User: How can a nanobody grip a helical surface where greasy side chains lie among charged ones? My target is a TetR family transcriptional regulator from Mycobacteriales.

Target: MSDPVAREATRRRLTAKQADTVDRLGRCAMDVLSREGFAGLTIRLVAAEAGVGAATAYTYFSSKEHLVAEVFWRRLAGTPVPANDSPDRTARVVAVLRHIALLVADEPELAGAVTTALLGKDPDVEHLRLRIGVEINRRLSEALGADSDPSVVETLELMYAGALVRAGMGYASYQQIADLLEKSARLVLG

Starting nanobody: QVQLVESGGGLVQAGGSLRLSCAASGFTGDIEIMAWYRQAPGKEREWVAAIAVRNGLTRYADSVKGRFTISRDNAKNTVYLQMNSLKPEDTAVYYCNVFVLPRDGQYADYWGQGTQVTVSA

The predicted pose of the binder on its target:
């Protein structure tokens, strides 16, 4: 039984050339998103912008929600939290929360689109949601330190998720959300 | 060297059950997610179920919710897929997947060779 396609984050295992194509689709998605908004974003427009056939683009991305979620995931995974040697666990947690909250602060169309995409029902988005969640959990647990209480980590995750939704709905800027997350973390951690 | 060894596939009549297992060894990074995917002939590989190692959170594709259960043996780095109420549509090669988040922010996926599940009418 042969398997011509092995799935990684994009529906298929990638050669180096295919990985370059996927990266180009992601960059073009950002351009289309900033120009047309999420409502105007389509896989077909992104493919046209990237110089790729629409059918080929659909072999990588099942939907615009999947494409947007993948762009966000790659941004998160590729932007490590700077080392923080503070002996104060609250300061380390605040630094992580601010870092993640500001990851897309300069790209408001992406930030809003990510909120919408991650709430969607696309199965490929569902797998990315789990990966994003695990990475955020990992960063918070490491910032808390060796004796991290899982319920404290879960509380911080809920805080972050709520803040992200508020920012994505336009209730606050991402700077305001980062400041709120700092205040909230100090309340939780004491 | 990294090894993922699937077992438990086979031929079963519709309505039956199978339990797949995947033993993971040889990893130098932290395993973060263990998952099952499947691929029917001529179809794209699709995600089936996953379990997050750190907190035990499980997720399922809509097509298998309520019928399949993913679980993990912490002591043995082994993930299981209990498949109940099997349908002919579940016929596929089932792949174990392990997601590792290394220190440098570069993630890695590892895949098993797959185990065939065939559900007869």
């Amino acid at each position: 039984m042969s398997d011509p396609v092995a799935r990684e984050a994009t529906r298929r295992r990638l050669t180096a050339k295919q990985a370059d194509t996927v990266d180009r689709l992601g960059r073009c998605a950002m351009d289309v998103l900033s120009r047309e908004g999420f409502a105007g974003l389509t896989i077909r427009l992104v493919a046209a912008e990237a110089g790729v056939g629409a059918a080929t683009a659909y072999t990588y991305f099942s939907s615009k929600e999947h494409l947007v979620a993948e762009v966000f995931w790659r941004r998160l995974a590729g932007t490590p939290v700077p080392a923080n040697d503070s002996p104060d666990r609250t300061a380390r947690v605040v630094a992580v929360l601010r870092h993640i909250a500001l990851l897309v602060a300069d790209e408001p169309e992406l930030a809003g689109a990510v909120t919408t995409a991650l709430l969607g029902k696309d199965p490929d988005v569902e797998h990315l949601r789990l990966r994003i969640g695990v990475e955020i959990n990992r960063r918070l647990s490491e910032a808390l330190g060796a004796d991290s209480d899982p319920s404290v980590v879960e509380t911080l995750e809920l805080m972050y998720a709520g803040a992200l939704v508020r920012a994505g709905m336009g209730y606050a800027s991402y700077q305001q959300i980062a400041d709120l997350l700092e205040k909230s973390a100090r309340l939780v951690l004491g | 060297q990294v090894q993922l060894v699937e077992s438990g596939g086979g031929l079963v009549q519709a309505g039956g059950s199978l339990r797949l297992s995947c033993a993971a060894s040889g990893f130098t990074g932290d395993i973060e997610i263990m998952a099952w995917y499947r691929q029917a002939p001529g179809k794209e590989r699709e995600w089936v179920a996953a379990i997050a190692v750190r907190n035990g959170l499980t997720r399922y594709a809509d097509s298998v919710k309520g019928r399949f259960t993913i679980s993990r043996d912490n002591a043995k780095n082994t993930v299981y897929l209990q498949m109940n109420s099997l349908k002919p549509e579940d016929t596929a090669v089932y792949y174990c997947n392990v997601f590792v988040l290394p220190r440098d922010g570069q993630y890695a996926d590892y895949w098993g060779q797959g185990t065939q599940v065939t559900v007869s009418a």

Model: It has to cover the hydrophobic groups while leaving nearby charges a partner or access to water. Here the target's Trp73, Leu130 and Val134 sit among Glu126, Arg131, Glu135 and Arg138. All structures and binding effects I describe are computed, not measured. Numbering runs sequentially along each chain, with no antibody scheme.

User: With that nanobody as the baseline, what does I33V in CDR1 do?

Model: Predicted affinity falls sharply. Ile33 rests against the target's Leu130, Arg131 and Val134, whereas the mutant has no reliable pose. This arrangement may depend on isoleucine's extra carbon.

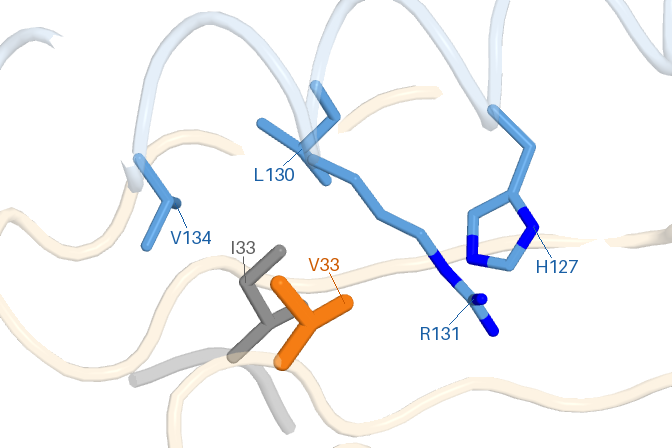
I33V near target Leu130, Arg131 and Val134, with the old side chain gray, the new one orange and target residues blue. These views use one predicted model apiece and draw its polar contacts as dashes; only those that persist from model to model count as bonds in the text.

User: What about L101E in CDR3?

Model: The modelled interface deteriorates badly. Leu101 lies against the target's Glu135 and Arg138. Glutamate could pair with the arginine, but might be repelled by Glu135; with no trustworthy pose, that remains a guess.

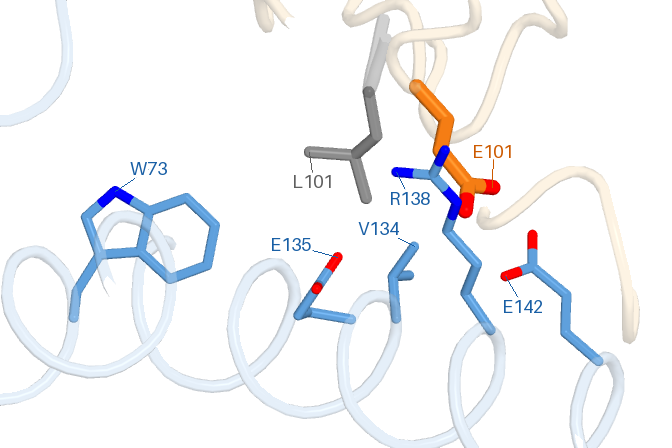
L101E overlaid on the baseline pose, near target Glu135 and Arg138.

User: Binder Arg54 in CDR2 sits near another positive charge. What happens with R54S?

Model: Computed binding goes down steeply, and the mutant finds no convincing placement. Arg54 packs against the target's Arg138 despite their like charges, and serine is probably too short to replace that contact.

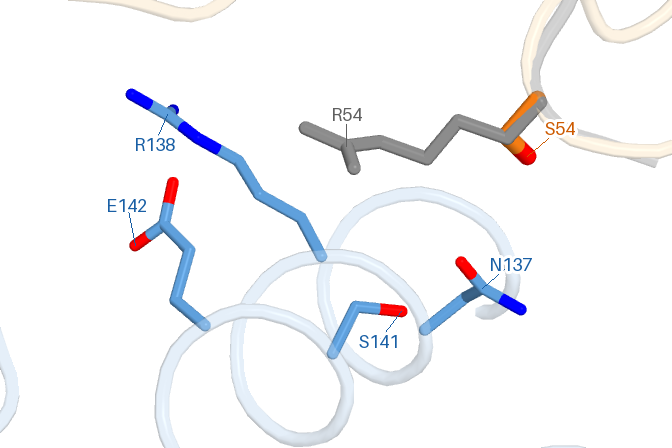
R54S overlaid on the baseline pose, near target Asn137 and Arg138.

User: And F99Y in CDR3?

Model: This mutant is predicted to bind far more weakly. Phe99 contacts the target's Trp73 and Arg131, and there may be little room for an added hydroxyl, though the new pose is too uncertain to tell.

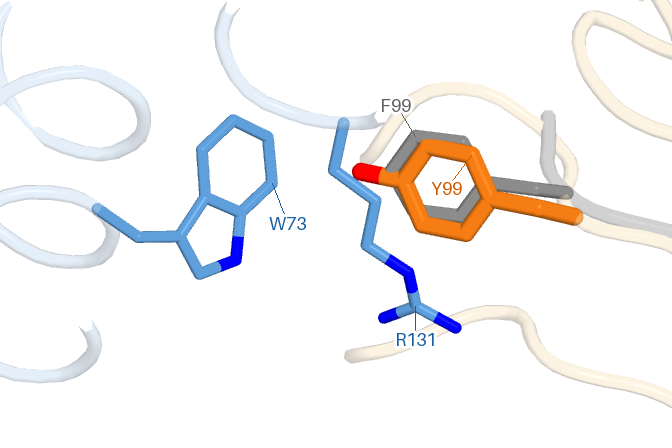
F99Y beside target Trp73 and Arg131.

User: How does R54K compare?

Model: Predicted affinity falls a long way, with no dependable pose. Lysine keeps the charge but lacks arginine's flat guanidinium group, so shape may matter against the target's Arg138.

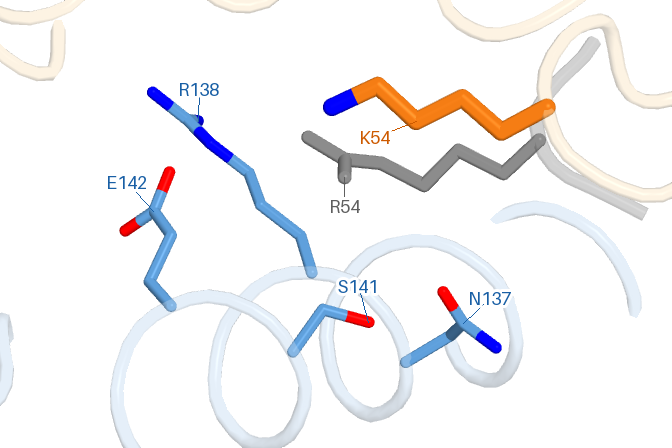
R54K overlaid on the baseline pose, near target Asn137 and Arg138.

User: What does E32Q do in CDR1?

Model: The modelled interface improves, making this the baseline. Both side chains touch the target's Val134, and a neutral amide may be easier to place beside that hydrophobic group. Elsewhere, binder Arg54's charge is no longer close to that of target Arg138, and binder Trp47 loses contact with target His127.

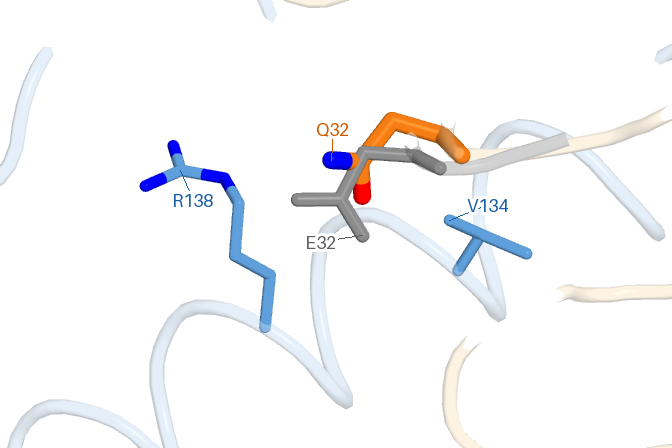
E32Q near target Val134 and Arg138.

User: And D30S in the same loop?

Model: Computed binding stays about level, so Asp30 remains. Neither residue makes a lasting contact with the target, which may explain the indifference.

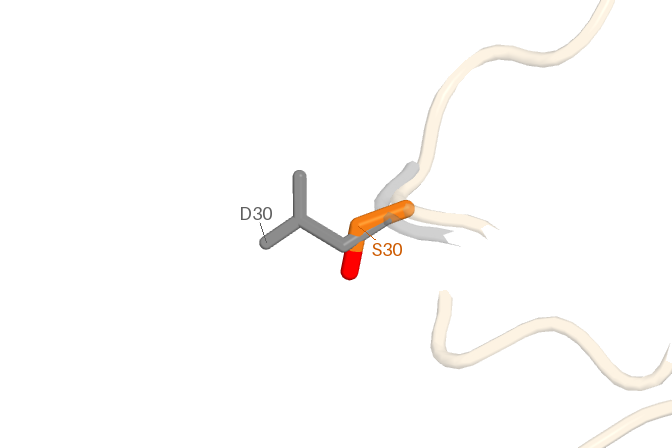
D30S, with no target residue close enough to draw.

User: What about F99L?

Model: Predicted affinity rises sharply, and Leu99 joins Gln32 in the baseline. Leucine still contacts the target's Trp73 and Arg131, but the pose shifts. In the binder's framework, Tyr37 now reaches target His127, and Glu44 reaches target Arg11 and Thr59. A smaller hydrophobic side chain may let the nanobody settle more fully, which would also fit tyrosine's poor showing.

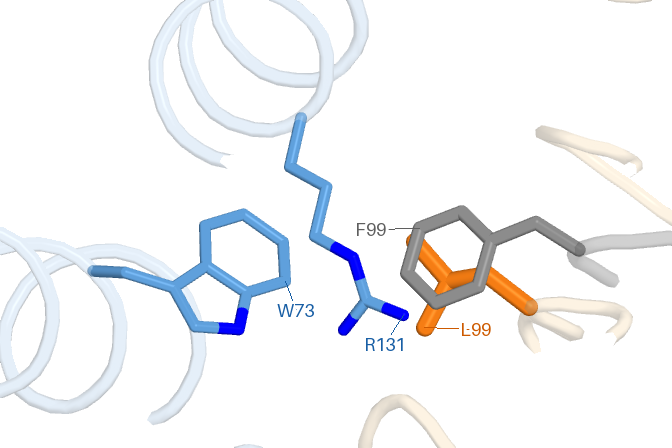
F99L beside target Trp73 and Arg131.

User: How does R54Y fare?

Model: The modelled interface holds roughly steady, and Arg54 stays. In this baseline, arginine packs against target Arg138 and hydrogen-bonds to Asn137; tyrosine instead lies against the target's Val134 and Asn137. Binder Trp111 loses a hydrogen bond to target Glu8. A large side chain with a flat end seems to serve here, charged or not.

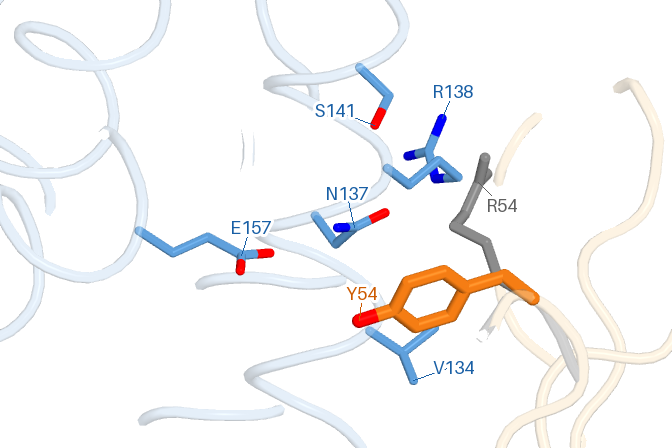
R54Y near target Val134, Asn137 and Arg138.

User: What does A50M do in CDR2?

Model: Computed binding goes down. Ala50 only grazes the target's His127 and Leu130, while methionine presses against both. However, binder Asn97 loses its hydrogen bond to target Arg131, and the framework loses contacts with target Arg11 and Thr59. The added bulk may prop the surfaces apart.

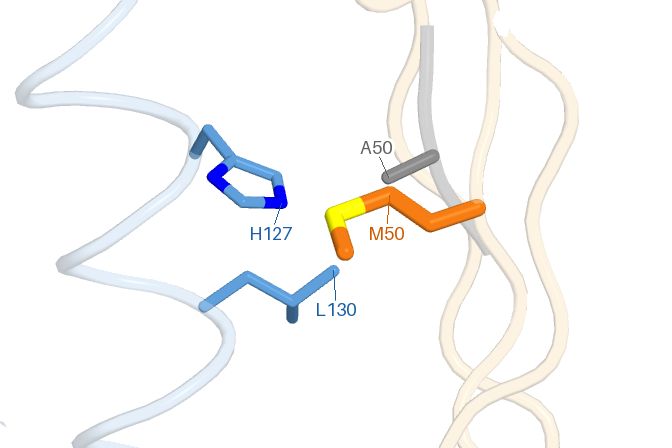
A50M beside target His127 and Leu130.

User: And Y107G in CDR3?

Model: The modelled interface deteriorates severely. Tyr107 covers the target's Trp73, Ala77 and Glu135 and hydrogen-bonds to that glutamate; glycine merely brushes Ala77. The pose shifts, and binder Leu101 moves from target Arg138 to Trp73 and Glu135, apparently without making up for the ring.

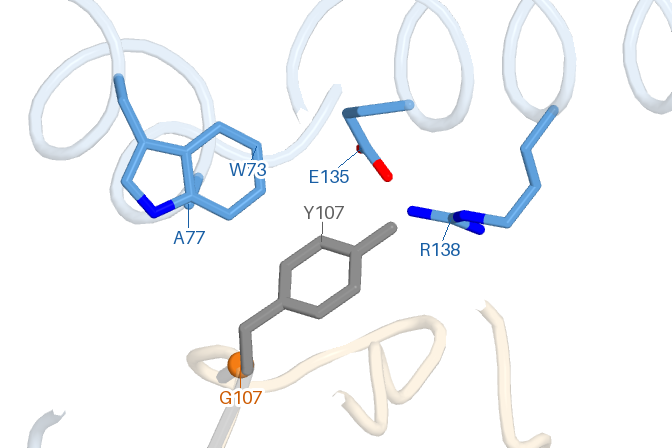
Y107G near target Trp73, Ala77 and Glu135.

User: What happens with R59L in CDR2?

Model: The mutant is predicted to bind more weakly. Binder Arg59 forms a salt bridge with target Glu126 and touches Leu130. Leucine still touches Glu126 but cannot pair with its charge, a likely cost. The pose also shifts, losing framework contacts with target Arg11 and Arg12 and the bond from binder Asn97 to target Arg131.

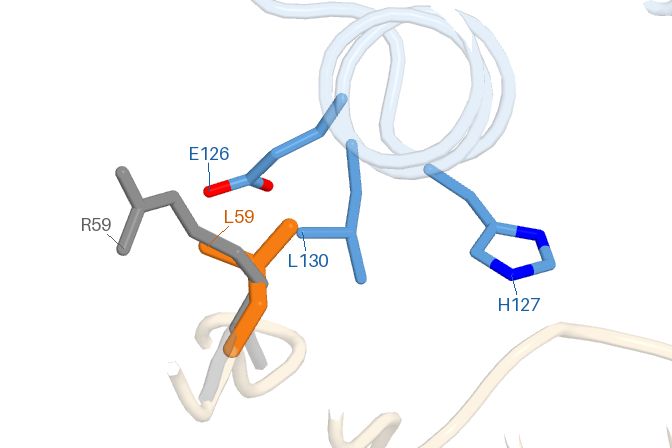
R59L near target Glu126 and Leu130.

User: What does I33V do on the present baseline?

Model: Predicted affinity rises, so Val33 is carried forward. It keeps the target's Arg131 and Val134 but gives up Leu130. Binder Arg59 also leaves Leu130, and binder Trp111 leaves target Glu8, so the contacts don't explain the gain. The same change was very damaging before Gln32 and Leu99 arrived; perhaps the shifted pose suits a shorter side chain.

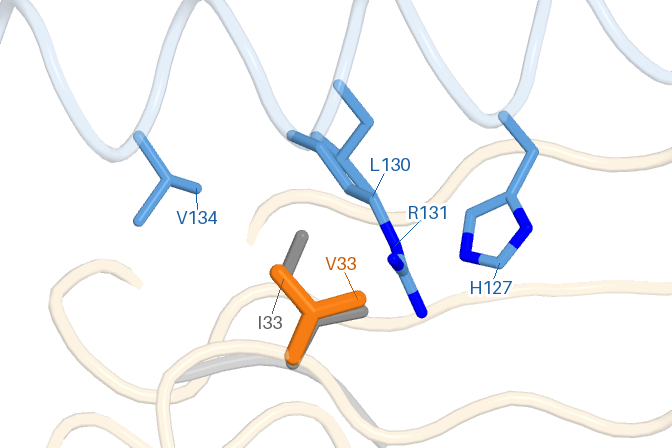
I33V beside target Leu130, Arg131 and Val134.

User: What about R54D, which reverses the charge?

Model: Computed binding goes down heavily. Aspartate hardly reaches the target's Arg138, where arginine packed. Binder Val33 also loses target Arg131, and binder Arg59 loses its packing against target Glu126. Reach and shape appear to count for more than an opposite charge.

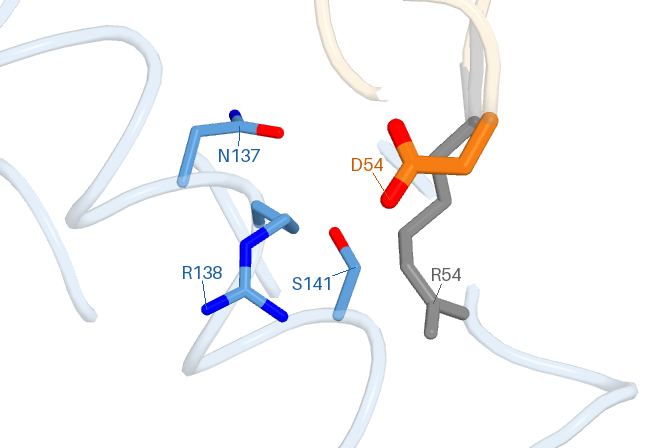
R54D near target Asn137 and Arg138, with the previous binder overlaid on the new pose.

User: And Y107G with Val33 in place?

Model: Predicted affinity again falls steeply. Tyrosine's packing against target Trp73, Ala77 and Glu135, along with its hydrogen bond, gives way to a faint touch on Ala77. The ring seems necessary in both backgrounds.

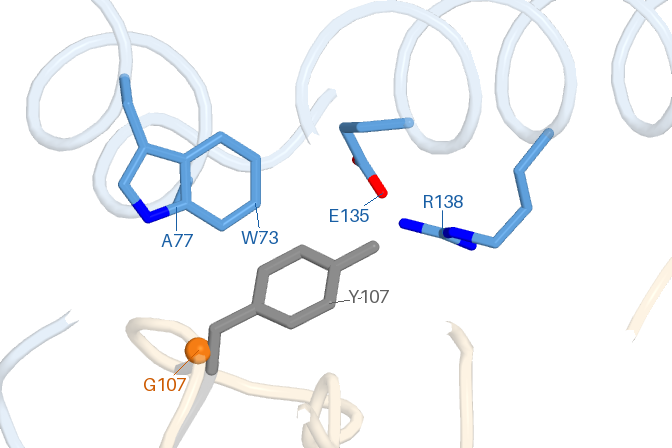
Y107G beside target Trp73, Ala77 and Glu135.

User: What does D109S do in CDR3?

Model: Computed binding is essentially unchanged, so Asp109 stays. Its salt bridge with target Arg131 becomes a serine hydrogen bond, and serine also touches target Glu8. Binder Ala35 gains contact with target His127, and binder Tyr37 with target Thr10. These gains may offset the lost charge pairing.

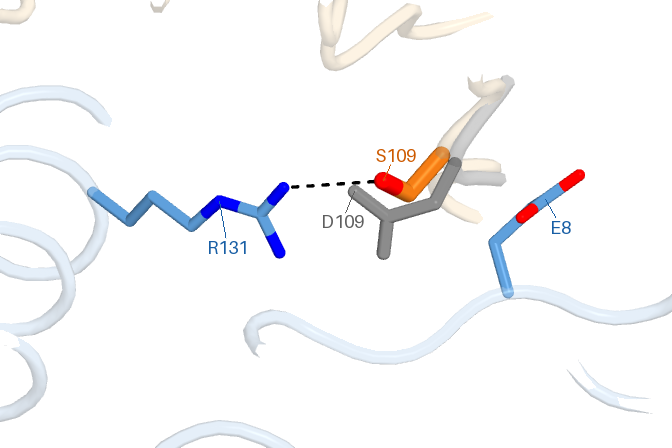
D109S near target Glu8 and Arg131.

User: Which design comes out best overall?

Model: The one carrying E32Q, F99L and I33V. It has a confident modelled interface and is predicted to bind far more tightly than the starting nanobody.

Final nanobody: QVQLVESGGGLVQAGGSLRLSCAASGFTGDIQVMAWYRQAPGKEREWVAAIAVRNGLTRYADSVKGRFTISRDNAKNTVYLQMNSLKPEDTAVYYCNVLVLPRDGQYADYWGQGTQVTVSA

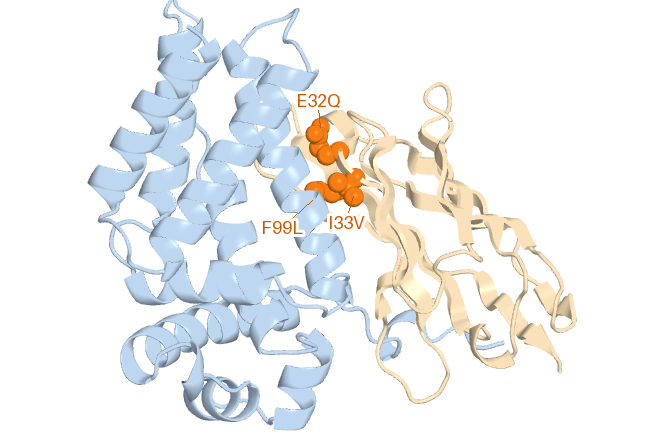
The final complex, with the target pale blue, the binder pale orange and side chains that differ from the start as orange spheres.

User: So what does this target want from a binder?

Model: The predictions favor compact hydrophobic side chains at the center: binder Leu99 against target Trp73 and Arg131, and, with Leu99 and neutral Gln32 present, Val33 against target Arg131 and Val134. Binder Tyr107 supplies a ring for target Trp73 and a hydrogen bond for Glu135, while binder Leu101 covers target Arg138.

Around that center, they favor arginine at binder position 59 for target Glu126, a polar partner at 109 for target Arg131, and a large, flat-ended side chain at 54, either arginine or tyrosine. The framework contributes too, with Tyr37 and Trp47 against target His127, and Arg45, Trp111 and Gly112 along the target's loop from Arg11 to Arg13.

The predictions argue against an aromatic ring at binder position 99, bulk at 50, glycine at 107, and acids at 54 or 101, even with a target arginine nearby.